# Designing a minibinder against a Lachnospiraceae DUF3783 protein

The target was a DUF3783 domain-containing protein from Lachnospiraceae.

Target sequence: MKSMLYINKKDKSKETKVKSVAIFNRIKIESIDSEDLAELPEDAELLYMRGIDRIAMEKFLSDLKKKNIRINLKCVETVTNKDWSLYKLYEEIKREHERIQFNRDN

Starting binder sequence: MSPMLEKVEKDLDETERKIAAGPKAISKKEIVIRLKDLEARLLQHLMANPDGKGAEDFNRLYSRVMKLLKKHS

Folding the sequences together gives this model.
């Protein structure tokens, strides 16, 4: 079953748009505990996809691009991250994104 | 090749060795679990590298994983 967790603490309009694209692509939207959200920075944004295949992922990301929606921190569920707390997931993906951006700028 | 793709290749090679060693080394269920995890890790790479960095290595590894998934699932 394809599902996602999407966090955007600051921009409810963007949150609504991303969730609408997920519904259009038949991706279930997971609820997020308020206590887990409270541990994240005020400006936290994160997309976490579960059970997604390549075709569905590429279509979803393409549909976001067509709507001029950019999400910097994106990840897919793996054996390594499936049991991480939301805080640990966010910190690890943020760290990895910063490494990738550094390498691209060089 | 990125460190992440190198790790995927190493884990894929190990999985293939266990498949070749037979059912006592790895069950059918475990084969599917490992291959689906490798697929997910490759998709993570694809999401993180939209500009096509490492595309040749990605495509080679992705094809290997998907062929094995088709054979064993």

All structures and outcomes described here are computed predictions, unverified by experiment.

## 1. A48M

Set against the starting design, the A48M variant was a stronger predicted binder. Ala48, at the end of the binder's second helix, had offered only a backbone hydrogen bond to target Arg104. Methionine gave that up and lay against target Glu96 and Ile100, probably covering nonpolar surface that alanine could not reach. Binder Met47 also picked up target Leu61. The substitution was kept.

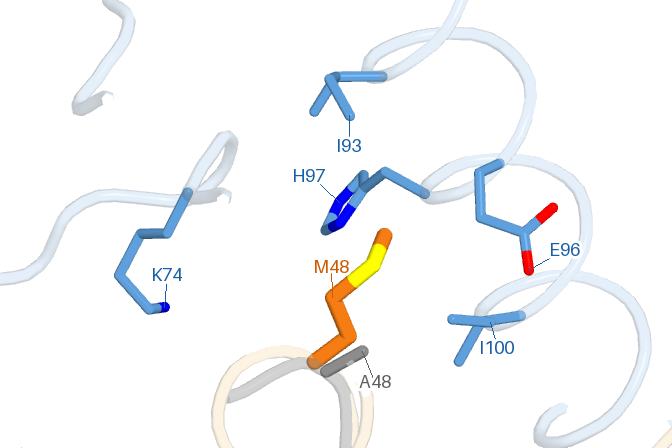
A48M, with the old side chain in gray, the new one in orange and target residues, including Glu96 and Ile100, in blue. The close-ups each come from a single predicted structure, whose polar contacts are dashed; only those that persist from model to model count as bonds in the text.

## 2. Q44Y

With Q44Y, predicted binding went down from the best design so far. Gln44, in the binder's second helix, had hydrogen-bonded to the backbone of Val76 in a target strand. Tyrosine touched target Cys75, Val76, Ile93 and Glu96 but lost that bond, and binder Met48 came off Glu96. The ring's broader contact apparently could not replace a well-placed amide, and Gln44 stayed.

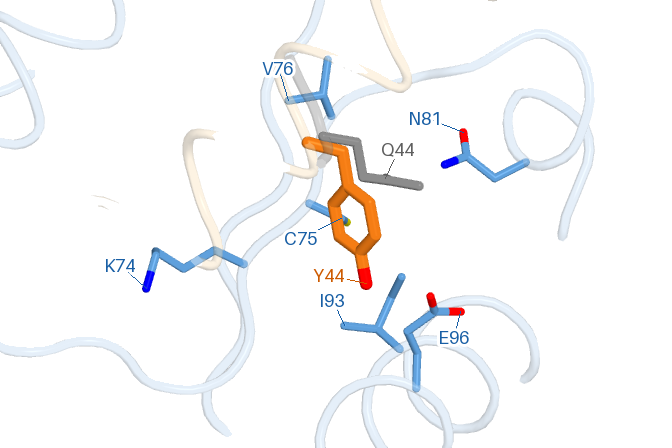
Q44Y beside target Cys75, Val76, Ile93 and Glu96.

## 3. K53A and N59E

Together, K53A and N59E made the design bind better in the model. Asn59, on the binder's third helix, had only grazed target Arg54, whereas glutamate formed a salt bridge with it. Binder Leu46 meanwhile traded Arg54 for target Glu58. Binder loop position 53 made no lasting contact as lysine or alanine, so the new charge pair was the likelier cause, though it was not isolated. Both substitutions were carried forward.

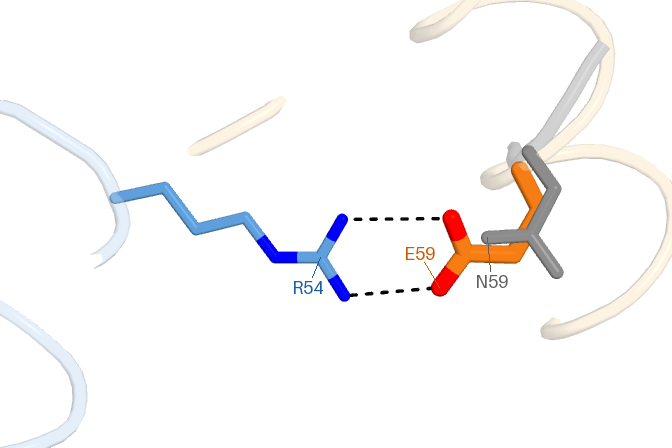
N59E with target Arg54.

## 4. A40V

Put simply, A40V loosened the binder's predicted grip. Ala40, in the second helix, had sat just at the edge of contact with target Val76, Glu77 and Thr78. Valine pressed on Thr78, but binder Arg41 lost that same residue and binder Leu43 lost target Ile52. A branched side chain here may have nudged the helix out of its seat. Alanine was retained.

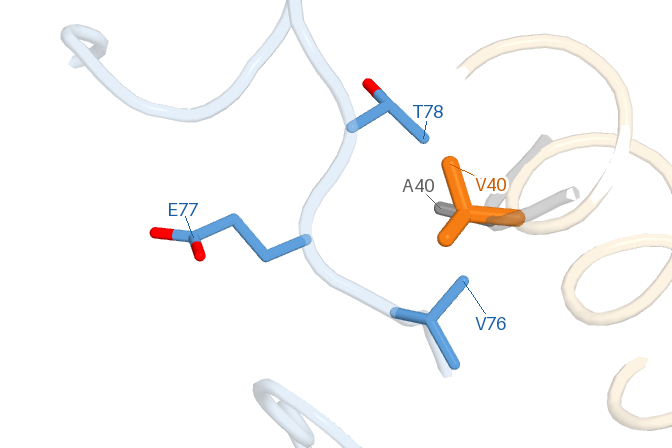
A40V facing target Val76, Glu77 and Thr78.

## 5. L46I and M48R

When L46I and M48R were introduced, computed binding was impaired. Binder Ile46 kept leucine's contact with target Met57 but exchanged Glu58 for Arg54. Binder Arg48 formed a salt bridge with target Glu96 while giving up methionine's contact with Ile100. An exposed charge pair may have been worth less than that nonpolar contact, although the isoleucine could also have been responsible. Neither was kept.

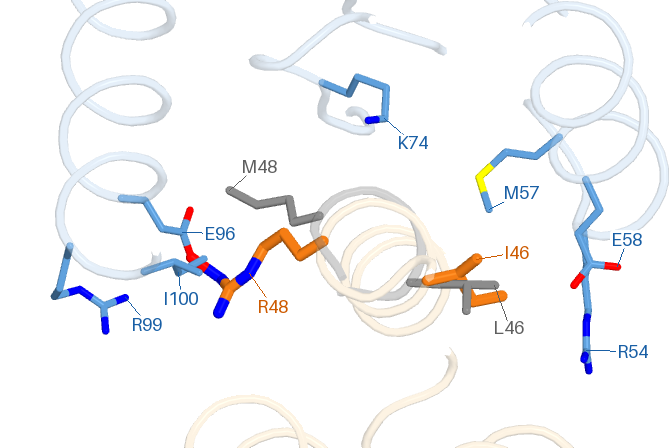
L46I and M48R with target Arg54, Met57, Glu58, Glu96 and Ile100.

## 6. R41V

The predicted effect of R41V was that binding became neither stronger nor weaker. Arginine and valine both rested against target Thr78 from the binder's second helix, and neighbouring Ala40 now reached it too. The arginine's charge and length therefore seemed to add little. With nothing gained, Arg41 remained.

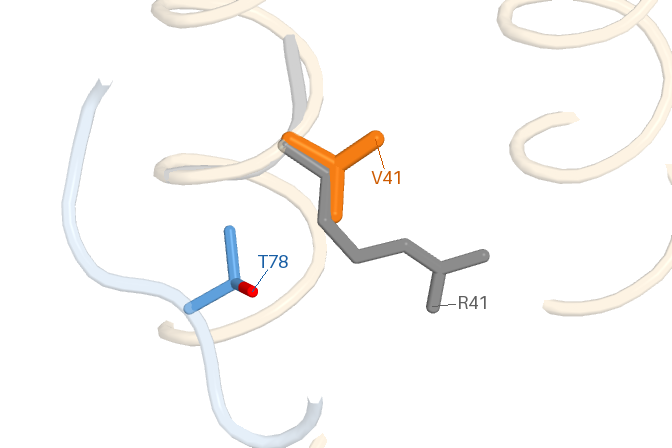
R41V next to target Thr78.

## 7. L43I and L46Y

Compared with the best design so far, the variant with L43I and L46Y was a weaker binder in the model. Leu43, in the binder's second helix, had spanned target Ile52, Asp53, Arg54 and Met57, and isoleucine no longer reached Arg54. Binder Tyr46 added a hydrogen bond to target Glu58, but adjacent Met47 lost target Leu61. The leucines' shapes probably fitted this patch better, and both were retained.

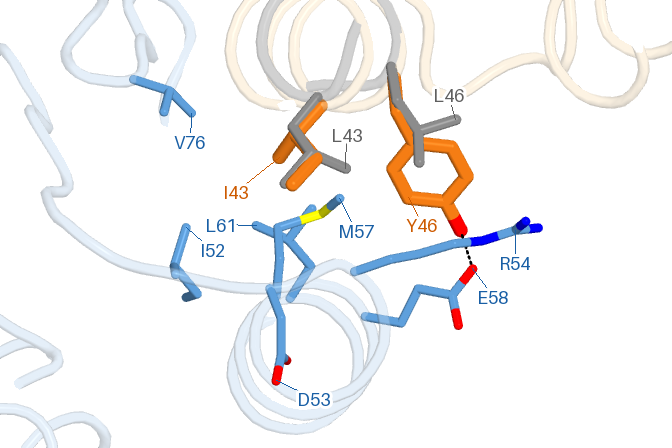
L43I and L46Y among target Ile52, Asp53, Arg54, Met57, Glu58 and Leu61.

## 8. A40I and L43R

With A40I and L43R, predicted binding fell sharply. Binder Arg43 stayed against target Asp53, Arg54 and Met57 and hydrogen-bonded to the Ile52 backbone. Binder Ile40 met target Thr78, but binder Arg41 left it, and binder Asp37 lost its hold on target Val79, including a backbone hydrogen bond. This echoed A40V and suggested that bulk at position 40 levered the helix off the target loop, though the arginine may have contributed. The pair was dropped.

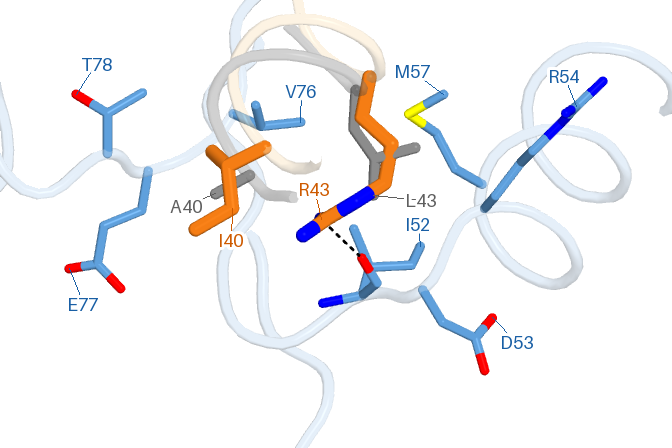
A40I and L43R with target Ile52, Asp53, Arg54, Met57 and Thr78.

## 9. A40K and Q44E

A40K and Q44E made the design bind far worse in the prediction. The binder could not be placed reliably on the target, so there were no new contacts to interpret. Plausibly, lysine was too large for alanine's place beside target Val76 to Thr78, and glutamate lacked the hydrogen-bond donor that glutamine could offer the Val76 backbone. Neither went forward.

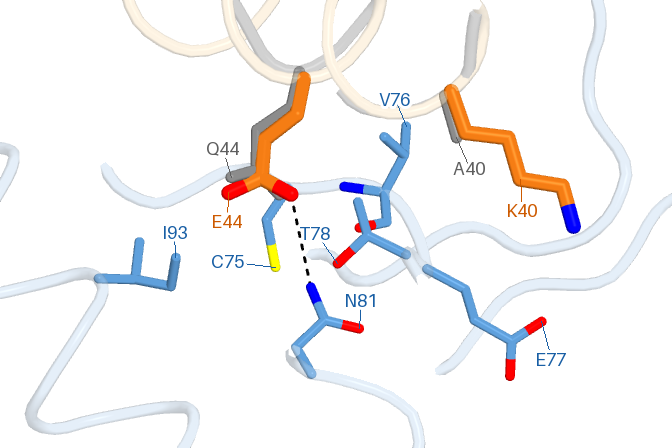
A40K and Q44E with target Cys75, Val76, Glu77 and Thr78.

## 10. D51H and E59L

In short, D51H and E59L left the modelled binder sticking much less tightly. Binder loop residue Asp51 had formed a salt bridge with target Arg104, as had binder Glu59 with target Arg54. Neither replacement kept a stable contact, and binder Phe58 also came away from Arg54. Leaving both arginines without their acidic partners was the probable cause, so the acids stayed.

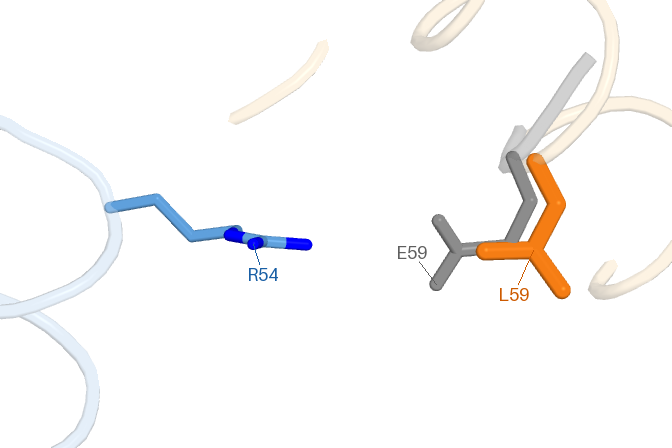
E59L beside target Arg54.

## 11. D37L and E59H

Introducing D37L and E59H severely impaired predicted binding. Leucine at position 37, in the binder's second helix, could not make aspartate's hydrogen bond to the target Val79 backbone and leaned on Thr78 instead. Binder His59 merely brushed target Arg54 and Glu58, with no salt bridge. Binder Arg41 and Leu43 also shed contacts, as though losing polar anchors at both ends had loosened the interface. Both substitutions were discarded.

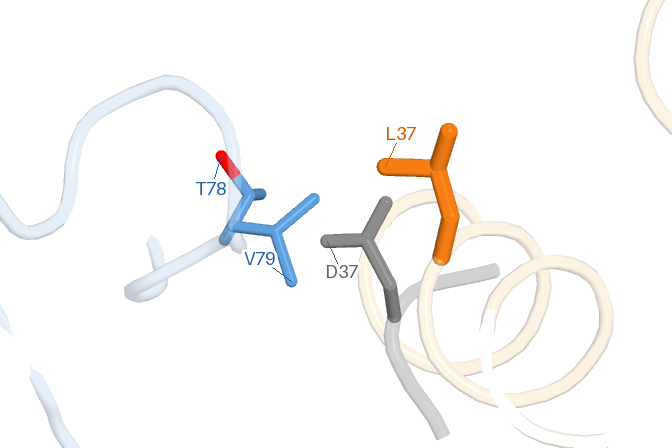
D37L near target Thr78 and Val79.

## 12. M47F

The expected effect of M47F was weaker binding. From the binder's second helix, phenylalanine touched the same target residues as methionine: Met49, Met57, Leu61, Lys74, Cys75 and Val76. Its own contacts thus did not explain the result. The rigid ring may have displaced its neighbours, since binder Gln44 sat less closely against Val76, though gaining a hydrogen bond to the Lys74 backbone, and binder Leu46 lost target Glu58. The substitution was not adopted.

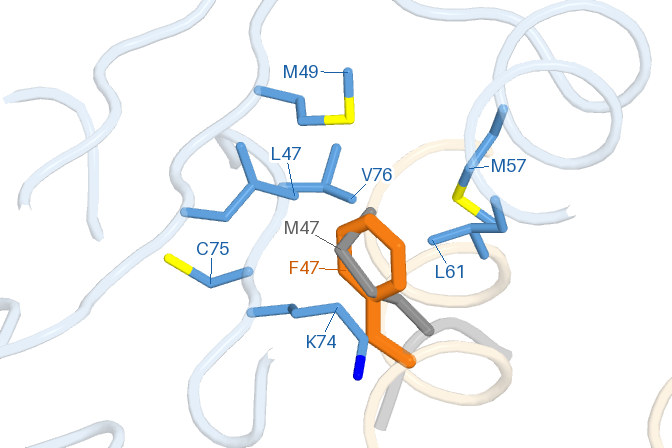
M47F amid target Met49, Met57, Leu61, Lys74, Cys75 and Val76.

## 13. L43R and D51Q

Against the best design so far, the variant with L43R and D51Q was a weaker predicted binder. Binder Arg43 again hydrogen-bonded to the target Ile52 backbone, while binder Gln51 lost the salt bridge to target Arg104. Either that loss or a positive charge beside target Arg54 could have been costly. The penalty was smaller than in variants 8 and 10, hinting that A40I and E59L had contributed there. The pair was set aside.

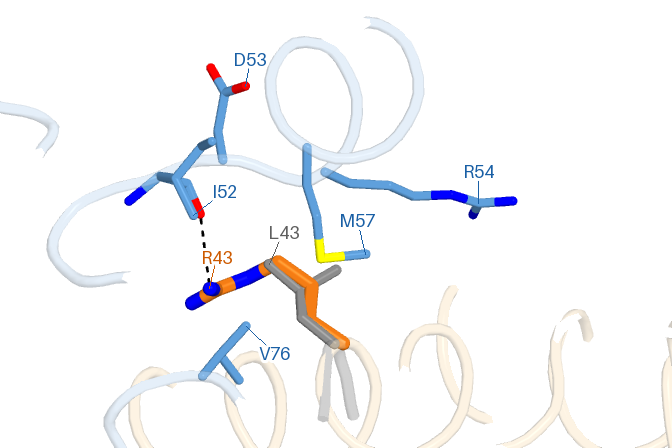
L43R against target Ile52, Asp53, Arg54 and Met57.

## 14. Q44K and L46M

With Q44K and L46M, computed binding went down. Binder Lys44 lay along target Cys75 and Val76 and formed a salt bridge with Glu96 but, like tyrosine earlier, lost the hydrogen bond to the Val76 backbone. Binder Met46 kept leucine's partners, target Met57 and Glu58. That made position 44 the likelier source of the loss, and neither substitution was kept.

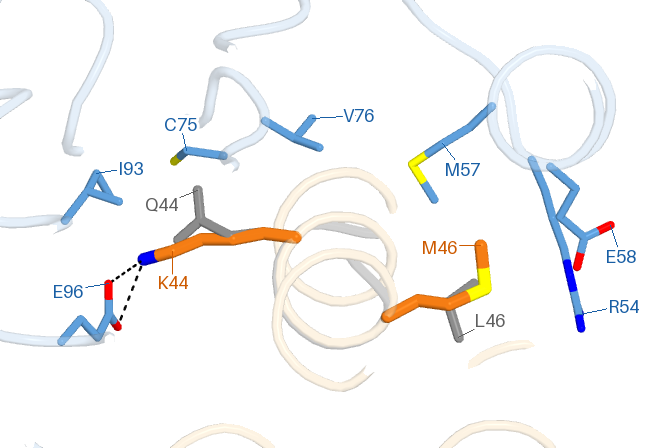
Q44K and L46M with target Met57, Glu58, Cys75, Val76 and Glu96.

## 15. M47A and P50E

M47A and P50E together made the design bind better in the model. Binder Ala47 gave up target Met49, Leu61, Cys75 and Val76, but still touched Met57 and Lys74, and its backbone now hydrogen-bonded to that lysine. In the following binder loop, where Pro50 had made no lasting contact, glutamate lay against Lys74 and formed a salt bridge. Binder Met48 also reached target His97.

Engaging the lysine seemed to outweigh the lost nonpolar contact, and the smaller side chain may have let the helix settle closer. Neither substitution was tried alone, and both were carried forward.

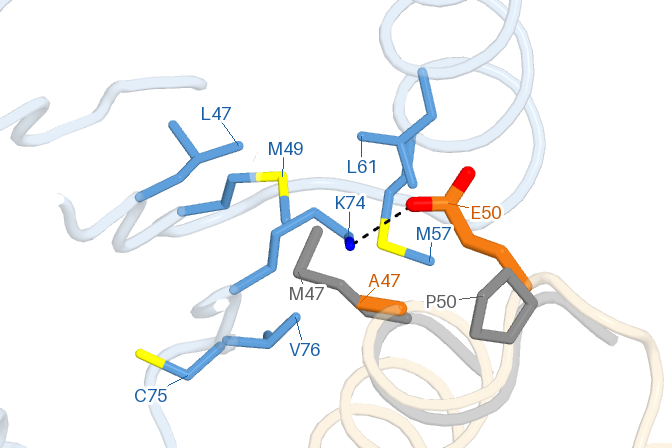
M47A and P50E with target Met49, Met57, Leu61 and Lys74.

## 16. D37T and Q44E

Put plainly, D37T and Q44E made the binder's predicted hold much looser. Binder Thr37 only skimmed target Thr78 and Val79, without the backbone hydrogen bond. Binder Glu44 stayed against target Cys75 and Val76 but lost its own bond to the backbone and brought a negative charge close to target Glu96. The missing bonds and the repulsion probably compounded each other. The variant was dropped.

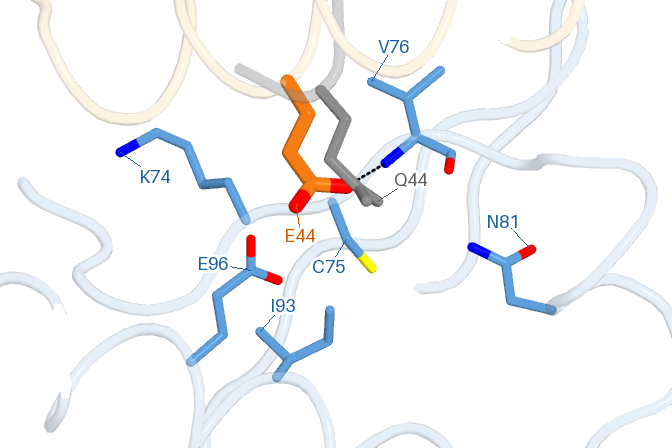
Q44E near target Cys75, Val76 and Glu96.

## 17. P3Q and D37I

The predicted effect of P3Q and D37I was far weaker binding. Position 3, in the binder's first helix, had no persistent target contact either way. Binder Ile37 still touched target Val79 but could not hydrogen-bond to its backbone, and binder Met4, Arg41 and Ala47 all lost contacts. Every variant replacing Asp37 had lost this bond and fared much worse, which implicated it, although each carried a second substitution. Neither change was kept.

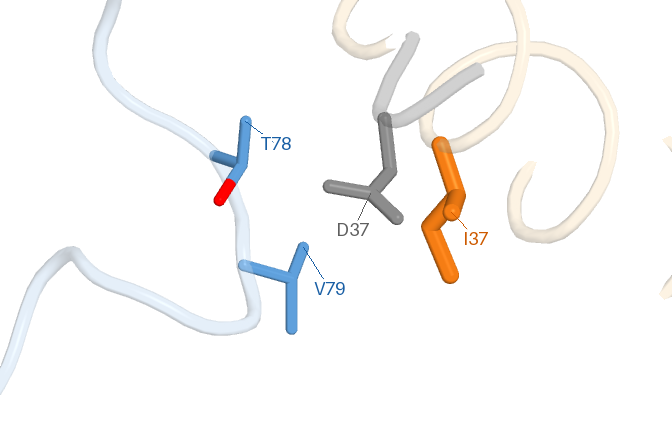
D37I beside target Thr78 and Val79.

## 18. Y62F

Set against the best design so far, the Y62F variant was a roughly equivalent predicted binder. Both rings lay against target Arg54 from the binder's third helix, so the tyrosine hydroxyl appeared dispensable. Tyr62 was left in place.

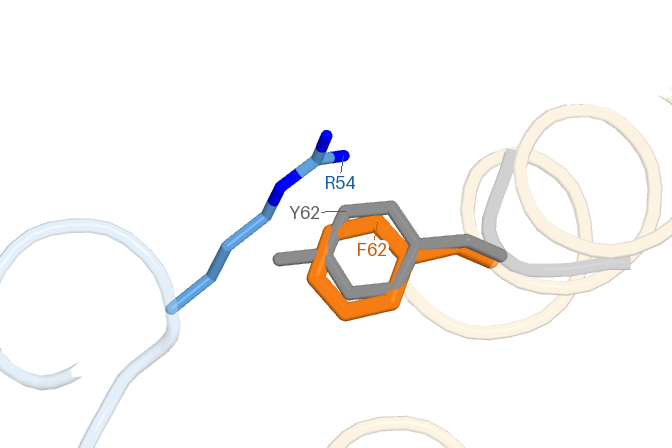
Y62F against target Arg54.

## The final design and what the target wants

The best design overall was variant 15, carrying M47A, A48M, P50E, K53A and N59E. It was predicted to bind far better than the starting design, with a confidently modelled interface.

Final binder sequence: MSPMLEKVEKDLDETERKIAAGPKAISKKEIVIRLKDLEARLLQHLAMNEDGAGAEDFERLYSRVMKLLKKHS

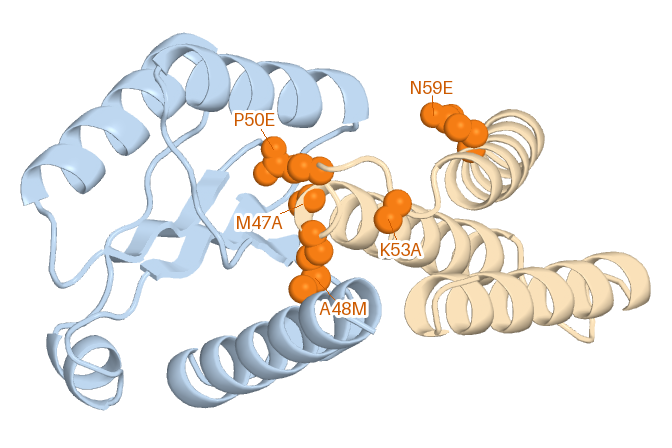
The whole final complex, with the target in pale blue, the binder in pale orange and side chains that differ from the start as orange spheres.

The predictions favored a binder whose second helix was fastened to the target backbone, with Asp37 bonding to target Val79 and Gln44 to target Val76. Every variant replacing either did worse, even when it added a salt bridge or nonpolar contact. Between them, position 40 did best as a small alanine, while position 41 accepted valine as readily as arginine.

Further along that helix, the predictions favored leucines at 43 and 46, around target Met57, and methionine at 48, reaching target Ile100. Position 47 did not reward an aromatic ring, and alanine served well there in company with Glu50.

Around this core, the favored designs met the target's basic residues with acids: binder Glu50 for Lys74, Asp51 for Arg104 and Glu59 for Arg54. Binder Phe58 and either tyrosine or phenylalanine at 62 also lay against Arg54. On this computed evidence, much of it from paired substitutions, the things to avoid were added bulk at 40 or 47, removal of those acids, and new charges that came at the expense of a backbone hydrogen bond or a close nonpolar fit.